Designing an antibody against the phosphocarrier protein HPr

A surface that mixes greasy side chains, charges of both signs and exposed backbone poses a chemical problem: a binder has to cover the nonpolar parts without leaving polar groups buried and unpaired. The site on our target, the phosphocarrier protein HPr from Bacillota, was such a surface, formed mainly by helices and neighbouring loops.

The target sequence was: MEKVTVTVVNAVGLHARPASLLTKLVKGFECDIEVYKNGNDNKRHQPKSILSIMALGAVQGDKLTFEAKGKDEKEAIKAIEDFVRNGCGE

The starting antibody Fv was: VH: QVQLVQSGAEVKKPGASVKVSCKASGYPFAFLFIHWVRQAPGQGLEWMGRIFPFDGRTKYAPRLQDRVTMTRDTSTSTVYMELSSLRSEDTAVYYCARRKYSTLKYWGQGTTVTVSS VL: DVVMTQSPLSLPVTLGQPASISCKSSQSLVNNMGLNALNWFQQRPGQSPRRLIYWASNRDSGVPDRFSGSGSGTDFTLKISRVEAEDVGVYYCMQYLQTPLTFGQGTRLEIK

The predicted pose of the binder on its target:
Amino acid sequence: MEKVTVTVVNAVGLHARPASLLTKLVKGFECDIEVYKNGNDNKRHQPKSILSIMALGAVQGDKLTFEAKGKDEKEAIKAIEDFVRNGCGE
Amino acid sequence: QVQLVQSGAEVKKPGASVKVSCKASGYPFAFLFIHWVRQAPGQGLEWMGRIFPFDGRTKYAPRLQDRVTMTRDTSTSTVYMELSSLRSEDTAVYYCARRKYSTLKYWGQGTTVTVSS
Amino acid sequence: DVVMTQSPLSLPVTLGQPASISCKSSQSLVNNMGLNALNWFQQRPGQSPRRLIYWASNRDSGVPDRFSGSGSGTDFTLKISRVEAEDVGVYYCMQYLQTPLTFGQGTRLEIK
Repeated sequence: MEKVTVTVVNAVGLHARPASLLTKLVKGFECDIEVYKNGNDNKRHQPKSILSIMALGAVQGDKLTFEAKGKDEKEAIKAIEDFVRNGCGE
Repeated sequence: QVQLVQSGAEVKKPGASVKVSCKASGYPFAFLFIHWVRQAPGQGLEWMGRIFPFDGRTKYAPRLQDRVTMTRDTSTSTVYMELSSLRSEDTAVYYCARRKYSTLKYWGQGTTVTVSS
Repeated sequence: DVVMTQSPLSLPVTLGQPASISCKSSQSLVNNMGLNALNWFQQRPGQSPRRLIYWASNRDSGVPDRFSGSGSGTDFTLKISRVEAEDVGVYYCMQYLQTPLTFGQGTRLEIK
């Protein structure tokens, strides 16, 4: 299992377009991936689902923890870290 | 590891166009911006623009927006920068670069373009 | 466009001595999160630029600890605590708060 915590830097957060891009990125990996925000690990969301990511309600400044489990977990976590830290395509 | 490998040097006449390629490897190509920066001999760095390879969305420096076009081919993980109506002042080394955290962490090796009559 | 002004433009330094490079922006580089959108780059002769500092003060991995960045708002400084022969090159600041991204004119560091 691999894990990373990253801060949302883009002004609009994870709604419509950034959420869609994140979902498409993570769908390229075989591993199981979950995300929660601001340490609230009891309310987990599925980044492979755009509806789940939008329900996460992440805004600028939120800290997101991604956990990945599977054969490509390291590659997935590295890609997610780069994507989020670089502004979610914004 | 992240690599950006550019096409070779070019010699062009004024009024021609040049198309420089930048092949990316070691990361999910479509999901991070690639930027282009140029440097005339003995001069500083000038940002030309950027492209988001997933959808081809671009932003160009206003000074160049009428002459520059950036495109990509996701099947080959390659971006292209085309500069038209070349002038002698376009003689420069052209770099592609990718961001990490802020911007412009990983740089290509540079492509020398010489415009001479 | 945000204008970036570096000083000095030429900086001869004796080996082992400190060096300091100033970068001033025509407007504040503080973003909505309170971070300064300012990078420092080193370009050695014949090489591609290399990022040294991001967010004004964060040293990139593999960059020697003799390099440090400081400043906020419109005034930024790159310091080299003890200049080594390998530090010869041109140093650029760059703002990335808004497009177009803009660089300072460069500071040529030389060993005298």

Numbering is sequential along each chain. Antibody residues are marked heavy or light, and all others belong to HPr. Each trial was built on the running best and compared with it. All structures and effects came from computation, and none was measured in an experiment.

In the first trial, heavy P28D was predicted to diminish binding sharply. This CDR-H1 proline had rested against L25 and A79 on the target's helices, and with aspartate the antibody could not be placed reliably. A charge was probably costly beside those nonpolar side chains, and proline stayed.

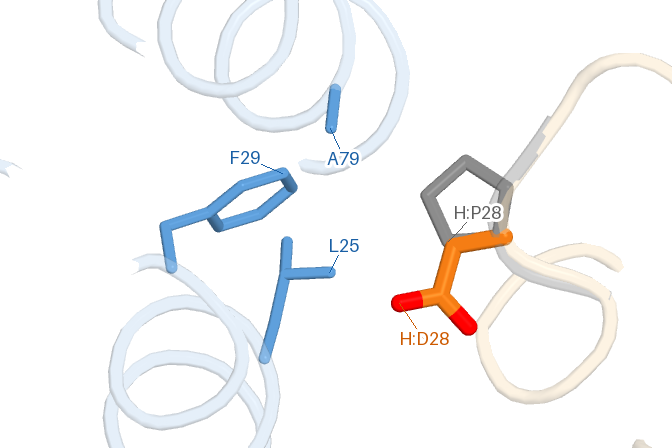
Heavy P28D is laid onto the earlier pose near L25, F29 and A79, with the old side chain gray, the new one orange and target residues blue. Each close-up shows one of several predicted models, with close polar atoms joined by dashes; only those that persist from model to model count as bonds in the text.

Light M33N ranked worse than the running best. The CDR-L1 methionine had lain against V9 and Q60, whereas the asparagine variant gave an uncertain complex. A short polar amide presumably could not replace a long, flexible, nonpolar chain.

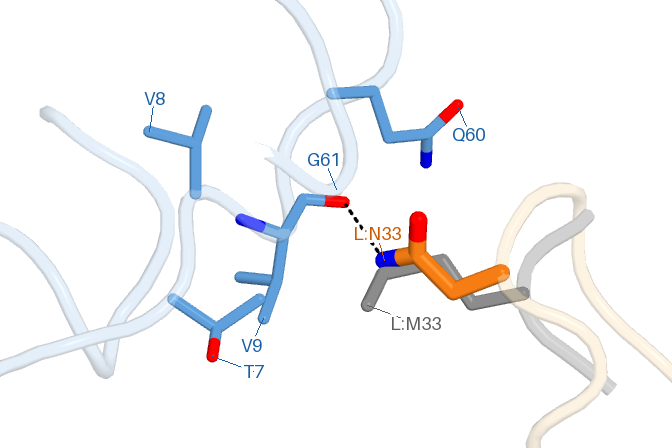
Light M33N is shown near V9, Q60 and G61.

With heavy R57D, predicted affinity fell steeply. The CDR-H2 arginine had sat close to the like charge of R17, but it had also packed against that residue and hydrogen-bonded to the G89 backbone. Aspartate gave no dependable pose, suggesting that arginine's reach and hydrogen bond outweighed the repulsion.

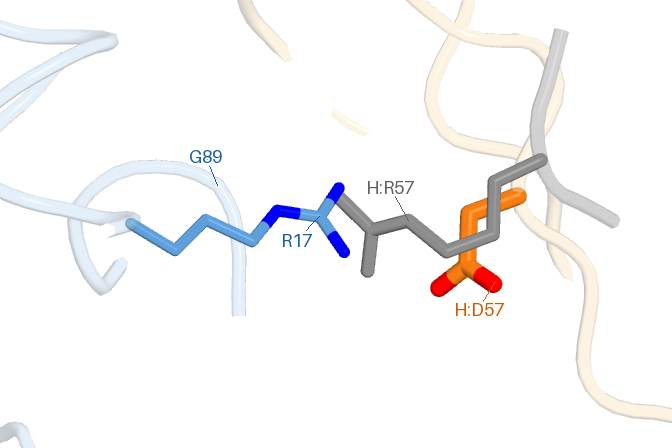
Heavy R57D is shown with R17 and G89.

Heavy R99V made the modelled interaction stronger and was carried forward. This CDR-H3 arginine had hydrogen-bonded to the side chain and backbone of N86, while valine only packed against it. However, heavy S102 gained hydrogen bonds to the R85 backbone and, through its own backbone, to N86. The compact, branched valine may have let the loop settle more favorably.

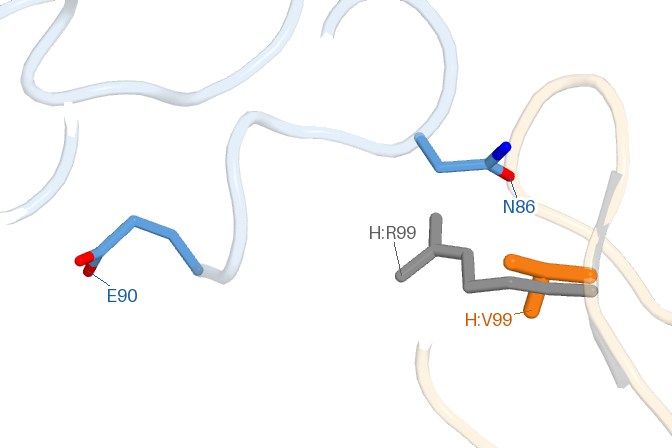
Heavy R99V appears beside N86 and E90.

Heavy L32R ranked far worse than this new running best. Leucine in CDR-H1 had fitted against D82 and N86. Although arginine might in principle have paired with D82, no convincing complex emerged, perhaps because the space could not take a longer, charged side chain.

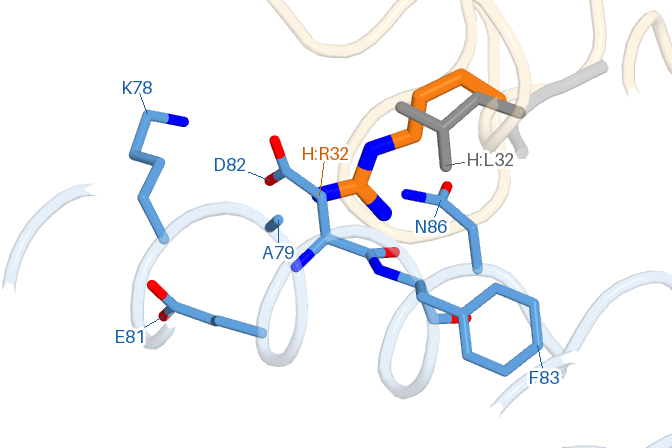
Heavy L32R is laid onto the earlier pose near D82, F83 and N86.

Predicted affinity rose with heavy S102M, which joined the running best. The serine's hydrogen bond to the R85 backbone disappeared, but methionine kept the main-chain bond to N86 and added packing against V9 and N86. Covering that surface seemed to be worth more than the hydroxyl.

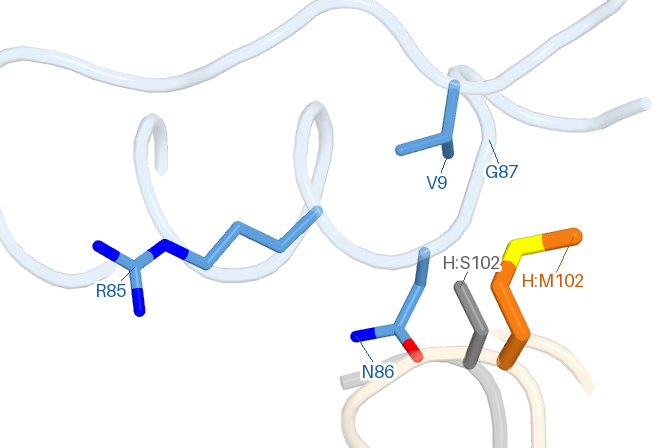
Heavy S102M is shown with V9, R85, N86 and G87.

Light M33E weakened the modelled interaction. In the running best, methionine touched Q60 and G61. Glutamate reached only Q60, and heavy R57 lost its packing against R17. Together with the asparagine result, this suggested a preference for a nonpolar chain here.

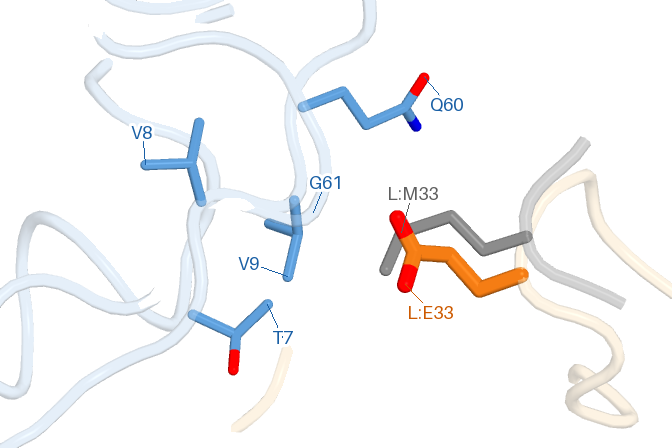
Light M33E appears near V9, Q60 and G61.

Heavy F33L was predicted to diminish binding. The CDR-H1 ring had covered G89 and E90, whereas leucine only grazed E90. Heavy D55 gained a salt bridge to R17, but heavy P28 left L25, heavy R57 lost its bond to G89, and heavy R98 lost its salt bridge to D82. The smaller side chain apparently unsettled the wider interface.

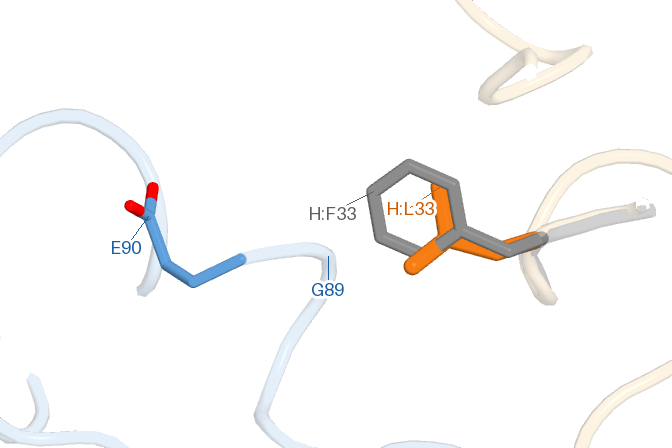
Heavy F33L is shown with G89 and E90.

Heavy F52R lowered predicted affinity greatly. This CDR-H2 phenylalanine had spanned L21 and G89. Arginine still touched G89 and hydrogen-bonded to its backbone, but it gave up L21 and brought positive charge near R17. Heavy R57 also lost its hold on R17 and G89, possibly because like charges were now crowded together.

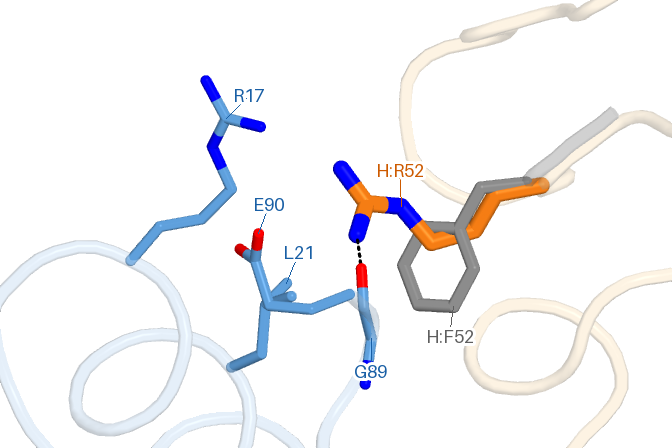
Heavy F52R appears among R17, L21, G89 and E90.

Heavy F33Q ranked worse. Like leucine, glutamine lost G89 and merely brushed E90, and heavy R57 again lost its bond to G89 while heavy D55 paired with R17. Since a polar and a nonpolar replacement both fell short, the broad, flat ring was probably what mattered.

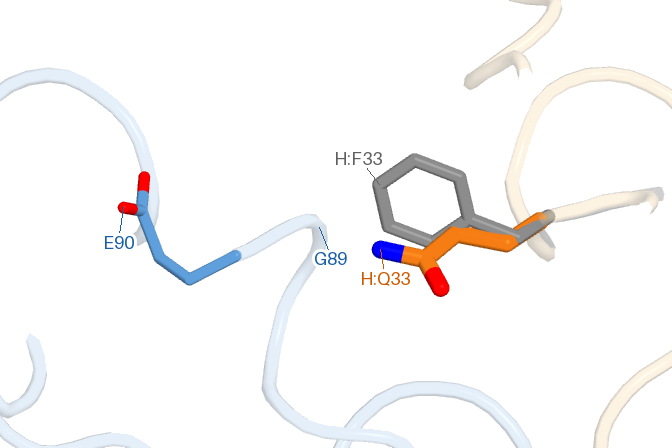
Heavy F33Q is drawn beside G89 and E90.

With heavy F52T, the modelled interaction became much weaker, and no trustworthy pose was found. Threonine was probably too short to stretch between L21 and G89 as the ring had done.

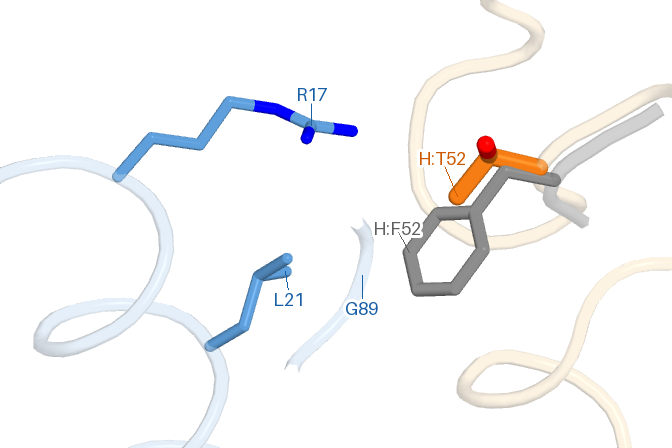
Heavy F52T is shown with R17, L21 and G89.

Heavy F31W left predicted affinity about the same. Tryptophan kept this CDR-H1 position's contacts with K24, L25 and F83 and added L21, while light M33 picked up T7. In exchange, heavy P28 came away from L25 and A79, and heavy R98 from D82. Gains and losses seemed to cancel, and phenylalanine stayed.

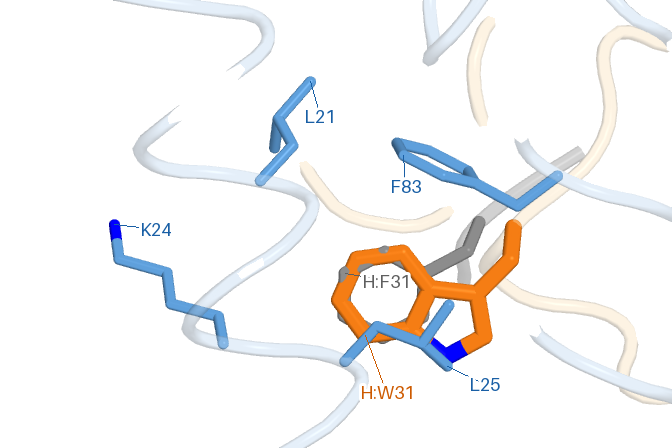
Heavy F31W appears among L21, K24, L25 and F83.

Heavy D55I ranked far worse. This CDR-H2 aspartate had paired with R17 in the starting design but had no stable contact in the running best. Isoleucine only skimmed R17 and L21, and heavy F52 gained contact with F83. These contacts did not explain the drop, though removing negative charge near R17 and heavy R57 may have contributed.

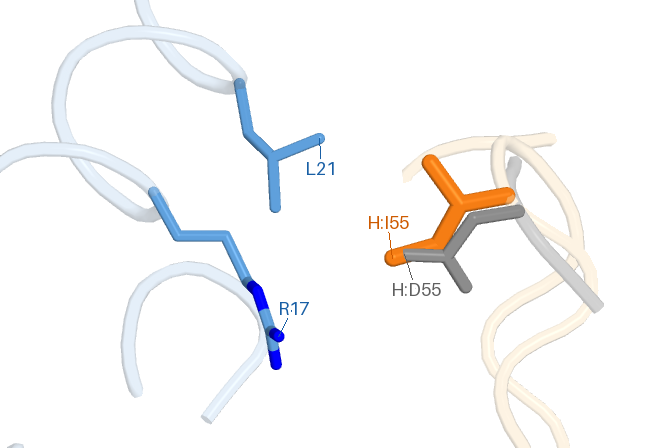
Heavy D55I is shown with R17 and L21.

Predicted affinity fell sharply with heavy F52V, and the binding geometry became uncertain. Valine is nonpolar but about the size of threonine, so greasiness alone seemed unable to replace the ring's fit against L21 and G89.

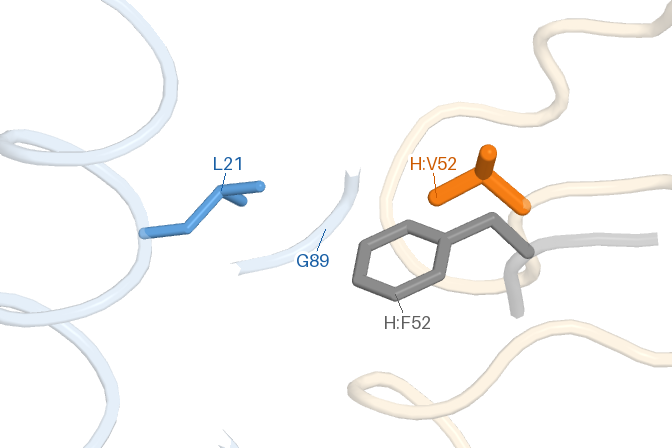
Heavy F52V is drawn near R17, L21 and G89.

Heavy F52L was predicted to diminish binding, though less severely than the other mutations there. Leucine held G89 but lost L21, and heavy R57 lost its bond to G89 while heavy D55 gained the R17 salt bridge. A larger aliphatic chain apparently did only part of the ring's job.

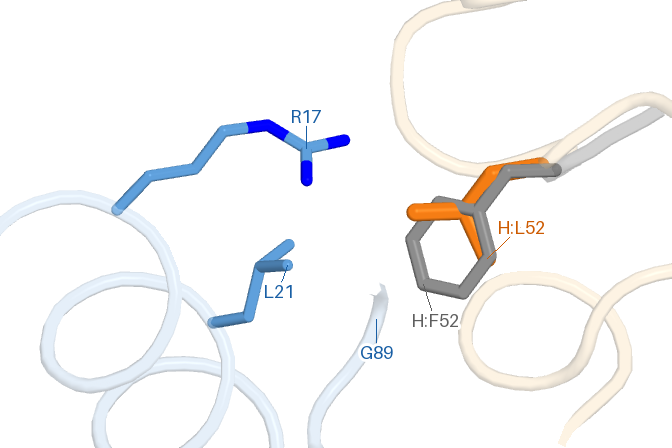
Heavy F52L appears with R17, L21 and G89.

Heavy R98Q made the modelled interaction weaker. The CDR-H3 arginine had formed a salt bridge with D82, whereas neutral glutamine made no lasting contact, and heavy P28 slipped off L25. The charge pair probably helped secure the antibody against that helix.

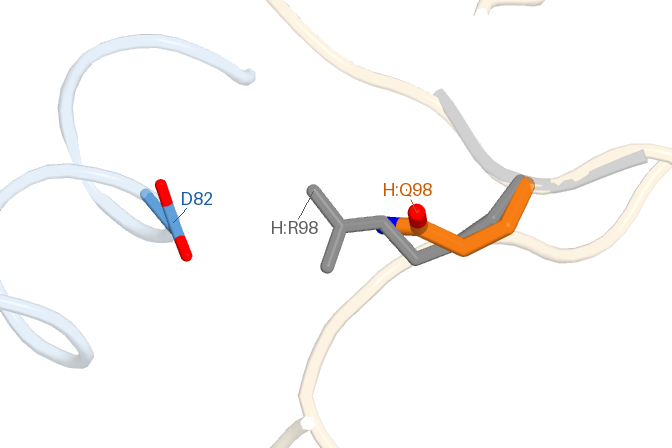
Heavy R98Q is shown with D82.

Heavy K105G ranked better and was kept. Neither lysine nor glycine at this CDR-H3 position touched the target consistently. Elsewhere, heavy R57 stopped packing against R17 and heavy D55 regained its salt bridge to it, but that bridge had also appeared in lower-ranked variants. The contacts offered no clear explanation, although glycine may have eased the loop's conformation.

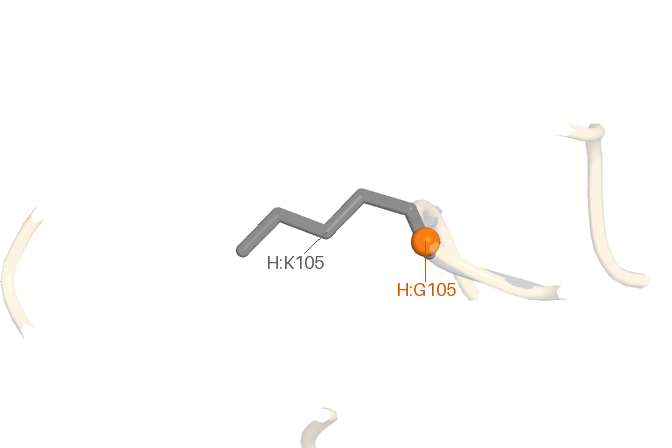
Heavy K105G is shown with no target residue close enough to draw.

Heavy K100D was predicted to boost binding and was also carried forward. Lysine had contributed only a backbone hydrogen bond to N86. Aspartate kept it and formed a salt bridge with R85, to which heavy Y101 now hydrogen-bonded as well. These gains appeared to outweigh the nearby like charge of D82.

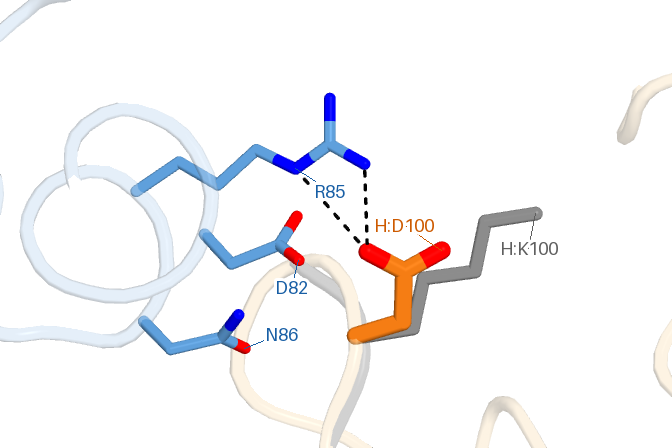
Heavy K100D appears with D82, R85 and N86.

The best design overall combined heavy R99V, K100D, S102M and K105G, all in CDR-H3. It ranked far better than the start, and its interface was predicted with confidence.

Its sequence was: VH: QVQLVQSGAEVKKPGASVKVSCKASGYPFAFLFIHWVRQAPGQGLEWMGRIFPFDGRTKYAPRLQDRVTMTRDTSTSTVYMELSSLRSEDTAVYYCARVDYMTLGYWGQGTTVTVSS VL: DVVMTQSPLSLPVTLGQPASISCKSSQSLVNNMGLNALNWFQQRPGQSPRRLIYWASNRDSGVPDRFSGSGSGTDFTLKISRVEAEDVGVYYCMQYLQTPLTFGQGTRLEIK

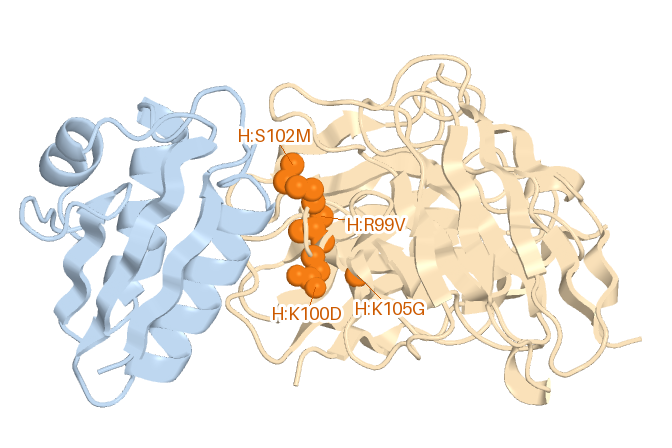
The final complex is shown with the target pale blue, the binder pale orange and the side chains that differ from the start as orange spheres.

Against this target, the predictions favored a nonpolar and aromatic core: heavy P28 against L25 and A79, a ring at heavy 31 over K24, L25 and F83, heavy L32 beside D82 and N86, heavy F33 over G89 and E90, and heavy F52 between L21 and G89. Around it they favored matched charges, with heavy D55 facing R17, heavy R98 facing D82 and heavy D100 facing R85, while heavy R57 reached the G89 backbone. They also preferred a CDR-H3 whose backbone bonded to N86, with compact valine at heavy 99 and glycine at heavy 105, and methionines at heavy 102 and light 33 near V9. They disfavored putting charged or polar groups at the packing positions, shrinking the rings at heavy 33 and 52, and reversing the charge of heavy R57, despite its positive neighbour on the target.